Client: What is the target, and where is the binding site?

Consultant: It is an arsenate reductase from Nocardioides, possibly just one domain of it. The site is mostly a face of beta strands and their adjoining loops.

Client: The target sequence is: MDQSASGDAPGTGLAWADVEACTLPTADRPLRVAEFDDLFTTSLRSIDQPSDTYAHLVLTGDIELAHRARRLVEAEMACCSFFTFTISEPQPGNVSLDIDVLPAHAGVLTGLLDHARAVLAAAS

My starting nanobody is: QVQLVESGGGLVRTGGSLRLSCAASGSTLGIHFMKWYRQAPGLQREWIATIFVDGRTYYASSVEGRFTGSRENEETVYLYLNNLEPEDTAVYYCEVGFAGSVYTYWGQGTQVTVSS

A model of the two together, with the target as the first chain:
């Protein structure tokens, strides 16, 4: 019972982690955060970001991982995303996710990858 | 039906160089990217480079500075492997992706062997 009314503490959740279905993207909320968070938490293994507009992510999981990832990224791109996503499956259960944005949207890629890096760091 | 053919592999000494090529054919869709991967014995396939149809080229950090990708035309890309080391010994694979599709296609690979 030690709650203060209207705590002054900054938000304890992710600033861009609003649980939205498809909405108009903004610099703060570029995608379906909860669904990507679930994918990253369960499957993300590494991030390689050679530029501020392109990243290559490696995911591992079960044999259905590529199918689930494709469905998620297709839904995101069909709705209202600044991202171009591409799913590669070099081997069953080993999935590459490429993320590409126009230069004007480098900030939204940065936001996504800061979250992905945090998830990756917490899992190690 | 889509076909990818890699070529240019071979045996080379440490410090040597090779040029790999990948040619795609048989699609009615426009190419979006071509990528290079490699697989050393007993390891998983490792991404090396992405070459987009507009010429943008990106590299895995493990090979940046030694490997250079380029596009000759829409259907053909190269990978220049420089300063090769025994750890670069692998089968090198090409992958192609097409505009409007989330599915990709793979070649059968070309062997690169770097002797010490």

Numbering runs sequentially along each chain. How do they meet?

Consultant: Every structure and binding outcome here is a computed prediction rather than a measurement. The binder's W47, T50, F52 and Y58 gather around target Y54. Binder K35 and R56 form salt bridges with target D98 and D100 respectively, and binder E95 hydrogen-bonds to target S88.

Client: Does Y58R in CDR2 favour or disfavour binding?

Consultant: It is predicted to disfavour it. The tyrosine rests against target P50, S51 and Y54. Arginine keeps Y54 and adds a salt bridge to target D100, but leaves the other two, while binder T50 loses its hold on Y54. The new charge pair apparently cannot make up for the ring.

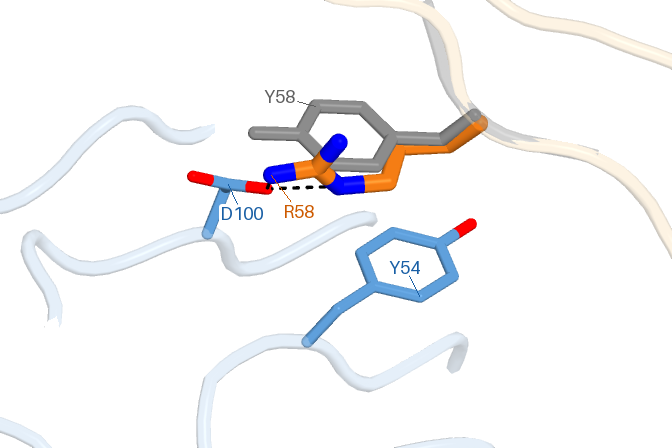
Y58R near target Y54 and D100, with the old binder laid onto the new pose, the old side chain gray, the new orange and target residues blue. These views use one predicted model apiece and draw its polar contacts as dashes; a bond that most other predictions lack is treated as absent in the text.

Client: Consider S101G/T104N in CDR3. Does it raise, lower or preserve binding?

Consultant: It raises predicted binding, and this variant becomes the working design. Binder T104 only grazes target I87 and S88, whereas asparagine hydrogen-bonds to the I87 backbone. Position 101 makes no stable contact either way. The amide's longer reach may help, though the two substitutions are not separated.

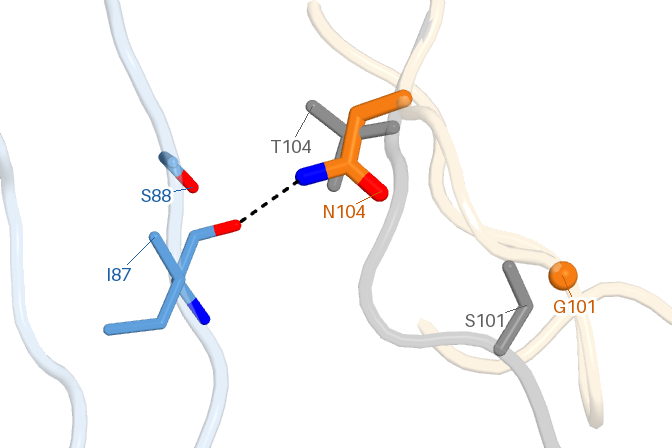
S101G/T104N with target I87 and S88.

Client: Imagine the working design with only F52D, in CDR2. How does affinity compare?

Consultant: Expected affinity is lower. Phenylalanine lies against target Y54, while aspartate finds no lasting partner, and binder R56 loses its salt bridge to target D100. A short acid is probably a poor substitute for a ring so near an acidic patch.

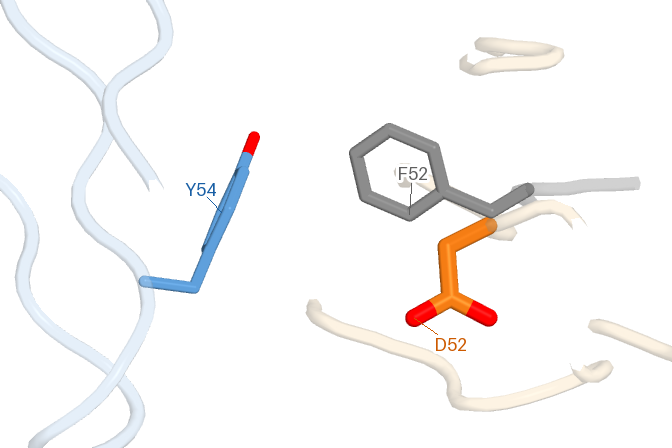
F52D with target Y54.

Client: Does Y58M make a better or a worse binder?

Consultant: A far worse one, by prediction. Methionine still touches target Y54 but gives up P50 and S51, and hydrogen bonds from binder R45 to target Q91 and binder S61 to target D48 disappear. A flexible chain seems to support this region less well than tyrosine.

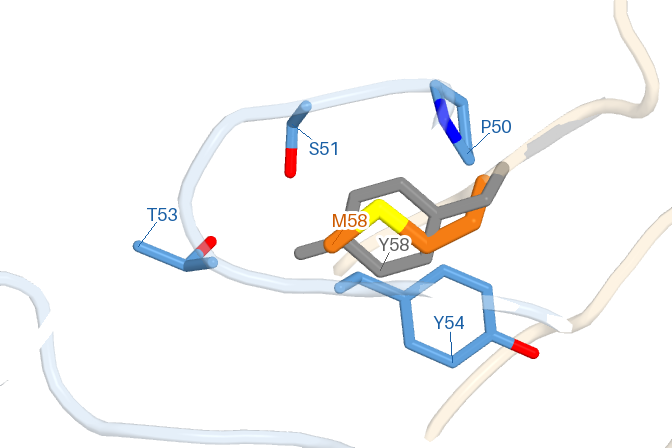
Y58M with target P50, S51, T53 and Y54.

Client: Is binding favoured or disfavoured by F52I/E95L, in CDR2 and CDR3?

Consultant: Strongly disfavoured, in the model. Isoleucine loses the contact with target Y54 and merely brushes target D100. Leucine cannot make the glutamate's hydrogen bond to target S88. Either loss could be responsible, or both.

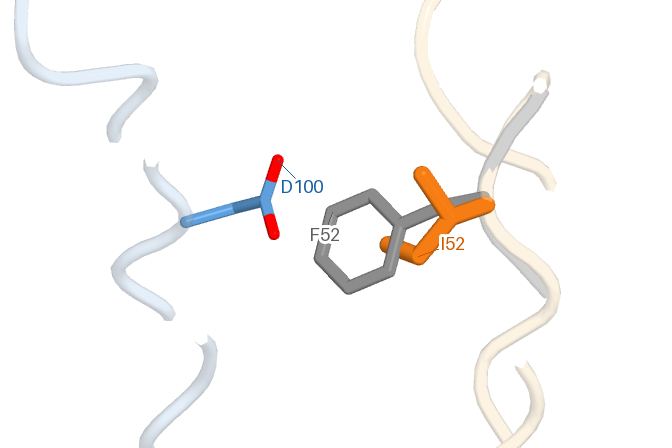
F52I near target D100, with the old binder laid onto the new pose.

Client: Take F98Y/N104T, both in CDR3. Is binding raised, lowered or preserved?

Consultant: Predicted binding is lowered. Binder position 98 has no stable contact with either ring, and restoring threonine at 104 removes the hydrogen bond to the target's I87 backbone. That fits a useful role for asparagine, although the accompanying substitution prevents proof.

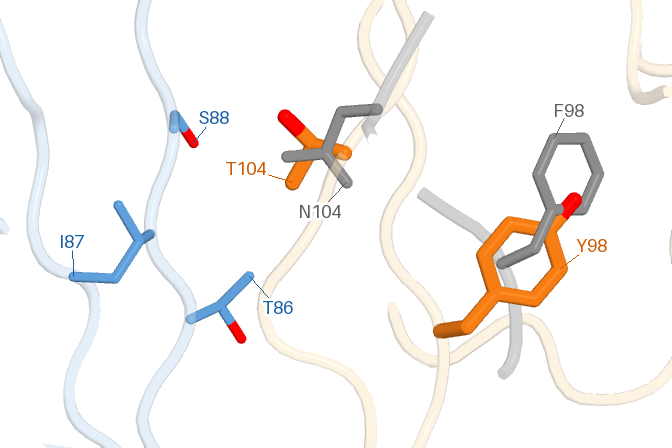
F98Y/N104T with target T86, I87 and S88.

Client: Suppose the working design carries F33Y in CDR1 along with Y58M. Where does affinity stand?

Consultant: Far lower, as computed. Binder Y33 keeps its contact with target T86 and adds a hydrogen bond to it. Methionine this time retains target P50, S51 and Y54, yet the bonds to target Q91 and D48 vanish again. Y58M is similarly costly alone, so F33Y need not be at fault.

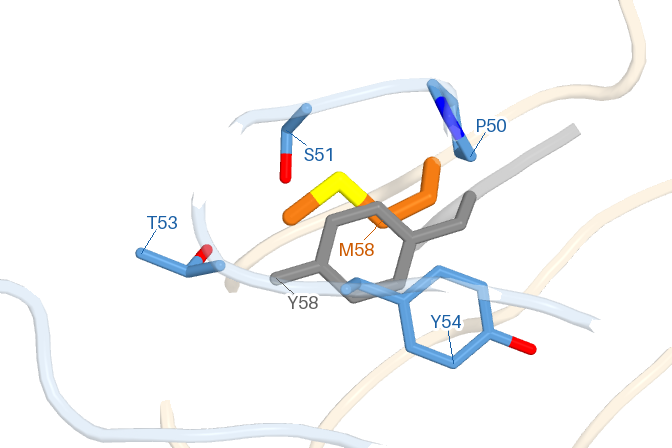
Y58M in this variant, with target P50, S51, T53 and Y54.

Client: Is the binder better or worse with R56K in CDR2?

Consultant: Neither; it is predicted to stay comparable, and the working design keeps arginine. Lysine drops the salt bridge to target D100, but binder H32 gains a hydrogen bond to that aspartate and touches target T84. The bridge may be dispensable, or the new contacts may compensate.

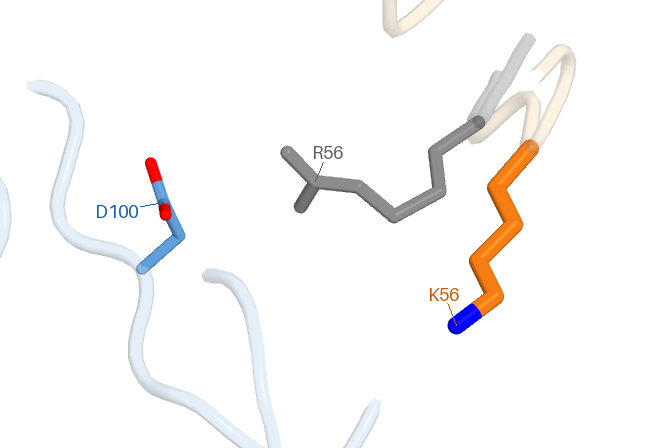
R56K with target D100.

Client: Does Y58F work for binding or against it?

Consultant: Against it, the prediction says. Phenylalanine preserves the packing on target P50, S51 and Y54, though binder S61 loses a hydrogen bond to target D48. Only the hydroxyl is removed, which suggests that the ring alone is not enough.

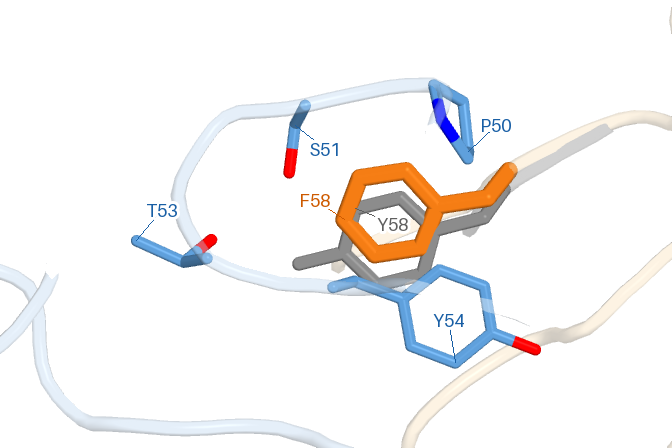
Y58F with target P50, S51, T53 and Y54.

Client: Consider H32S/G100L, in CDR1 and CDR3. Does binding rise, fall or hold?

Consultant: It is predicted to rise, and both substitutions join the working design. Binder H32 only skims target T86, serine has no stable contact, and neither does glycine or leucine at binder position 100. The contacts do not explain the gain.

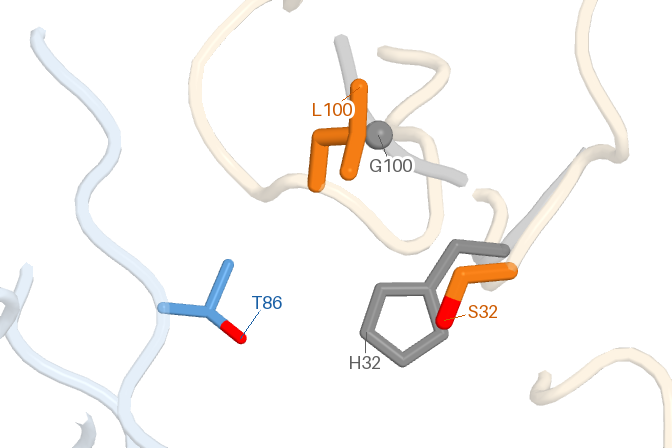
H32S/G100L with target T86.

Client: Picture that design with Y58T/N104D. How does its affinity compare?

Consultant: Expected affinity is far lower, and the model cannot place the binder reliably. The substitutions remove the ring lying on target P50, S51 and Y54 and the amide bonded to the I87 backbone. With the pose uncertain, I cannot describe new contacts or divide the blame.

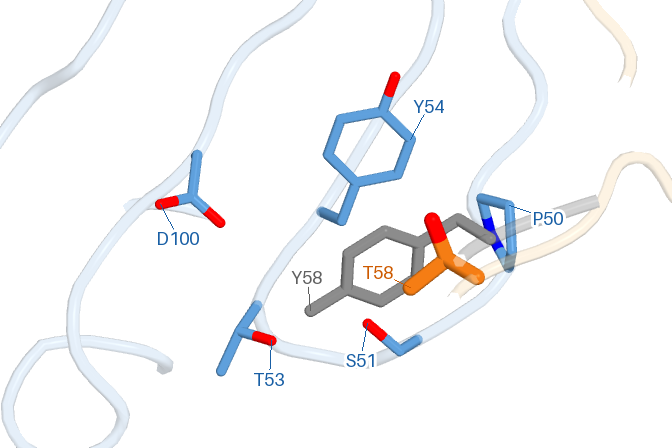
Y58T with target P50, S51, T53, Y54 and D100.

Client: Would T50N/V102Y, in CDR2 and CDR3, give a better or a worse binder?

Consultant: A worse one, as modelled. Asparagine keeps threonine's hydrogen bond to target Y54 but not its packing. At binder position 102, valine has no stable contact and tyrosine only grazes target E74. Threonine's compact, branched shape may matter, though it is not tested alone.

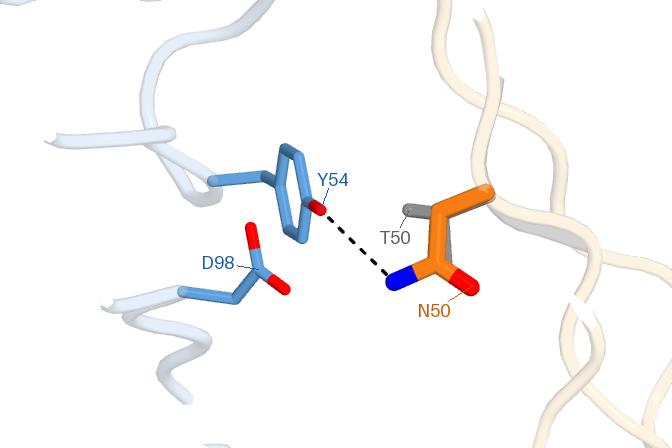
T50N with target Y54 and D98.

Client: Does T50K/E95F favour or disfavour binding?

Consultant: It is predicted to disfavour it heavily. Lysine gains a salt bridge to target D98, but it and phenylalanine only pack against target Y54 and S88 respectively, where their predecessors make hydrogen bonds. Binder F52 also leaves Y54, and binder N104 releases target I87. The larger side chains may disturb their neighbours.

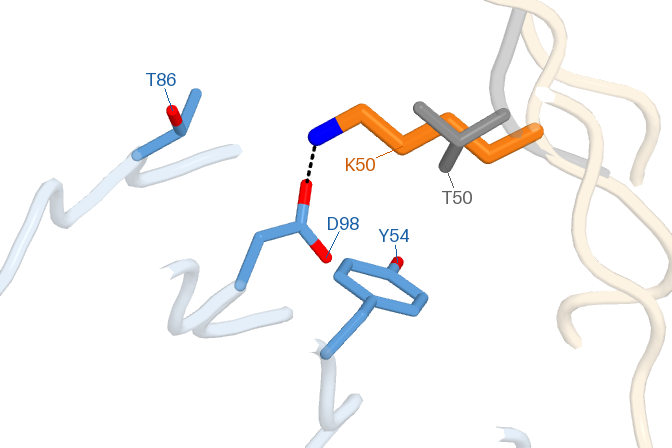
T50K with target Y54, T86 and D98.

Client: Consider G30D in CDR1. Does it raise, lower or preserve binding?

Consultant: It preserves predicted binding, and the working design stays as it is. Neither residue makes a lasting contact with the target, so the added charge probably has little to act on.

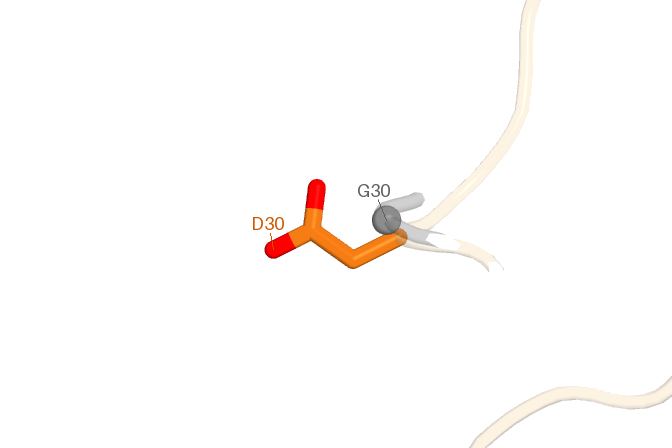
G30D, with no target residue near enough to draw.

Client: Imagine only E95Y/G101W added, both in CDR3. What happens to affinity?

Consultant: It is predicted to fall sharply, with no trustworthy pose. The glutamate bonded to target S88 is gone, and a bulky ring replaces a glycine that has no stable target contact. Crowding or altered loop shape is plausible, but remains a guess.

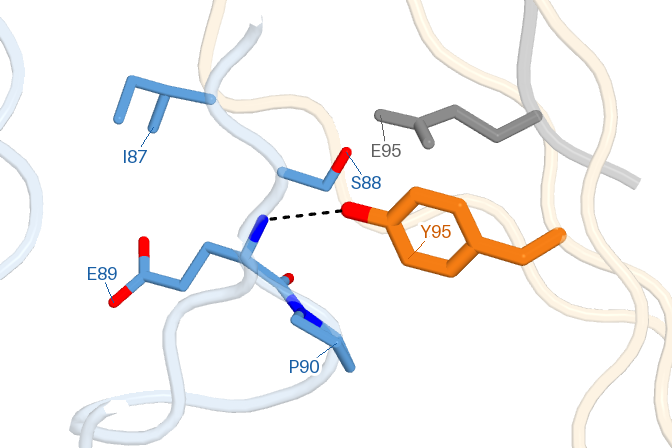
E95Y with target I87, S88, E89 and P90.

Client: Does Y59Q in CDR2 leave the binder better or worse?

Consultant: Better, by prediction, and it enters the working design. Both residues barely reach target P50, but binder Y58 now hydrogen-bonds to target D100, and binder K35 to target T86. The benefit seems indirect, perhaps from letting nearby side chains settle differently.

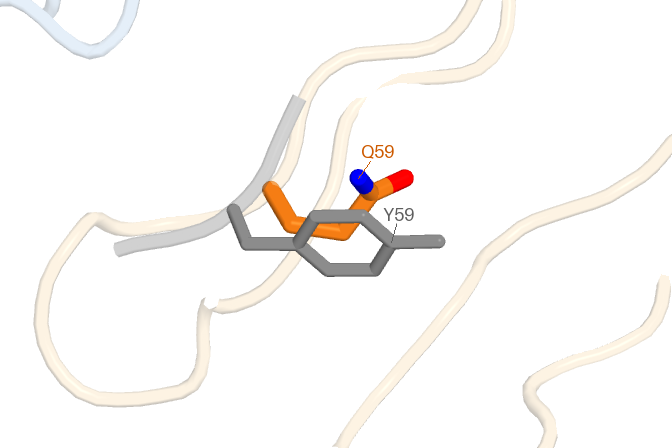
Y59Q, with no target residue near enough to draw.

Client: Does Y58M/E95Y favour binding or disfavour it?

Consultant: The model strongly disfavours it. Methionine stays against target Y54 but cannot keep the hydrogen bond to target D100. Tyrosine at 95 touches target S88 without the glutamate's hydrogen bond. Both positions keep packing while losing a polar link, which may explain the drop.

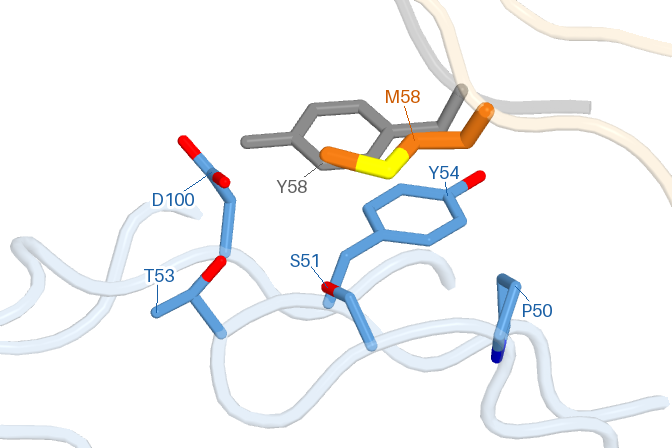
Y58M in this variant, with target P50, S51, T53, Y54 and D100.

Client: Which design is best overall?

Consultant: The one carrying H32S/Y59Q/G100L/S101G/T104N. Its predicted binding is far better than the start's, and its interface is modelled with confidence.

Its sequence is: QVQLVESGGGLVRTGGSLRLSCAASGSTLGISFMKWYRQAPGLQREWIATIFVDGRTYQASSVEGRFTGSRENEETVYLYLNNLEPEDTAVYYCEVGFALGVYNYWGQGTQVTVSS

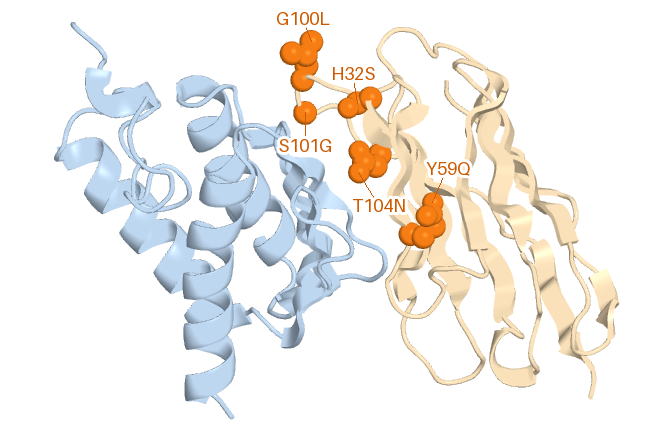
The final complex, with the target pale blue, the binder pale orange and side chains that differ from the start as orange spheres.

Client: So what does this target want from a binder?

Consultant: The predictions favour a close-fitting cluster around target Y54: tyrosine at binder position 58, with both ring and hydroxyl, phenylalanine at 52 and probably threonine at 50. They also favour polar partners along the strand, with binder E95 bonding to target S88 and binder N104 to the I87 backbone, though neither is changed alone.

Binder K35 pairs with target D98, and framework Y37, R45, W47 and W106 cover target P90, Y54 and H56, but none of these is varied. Binder position 56 accepts either arginine or lysine. Gains can come from the margins, as with glutamine at binder position 59.

The predictions argue against replacing binder Y58, putting an acid at 52, or exchanging E95 for a hydrophobic or aromatic residue. Neither variant that adds a salt bridge at the expense of existing contacts comes out ahead.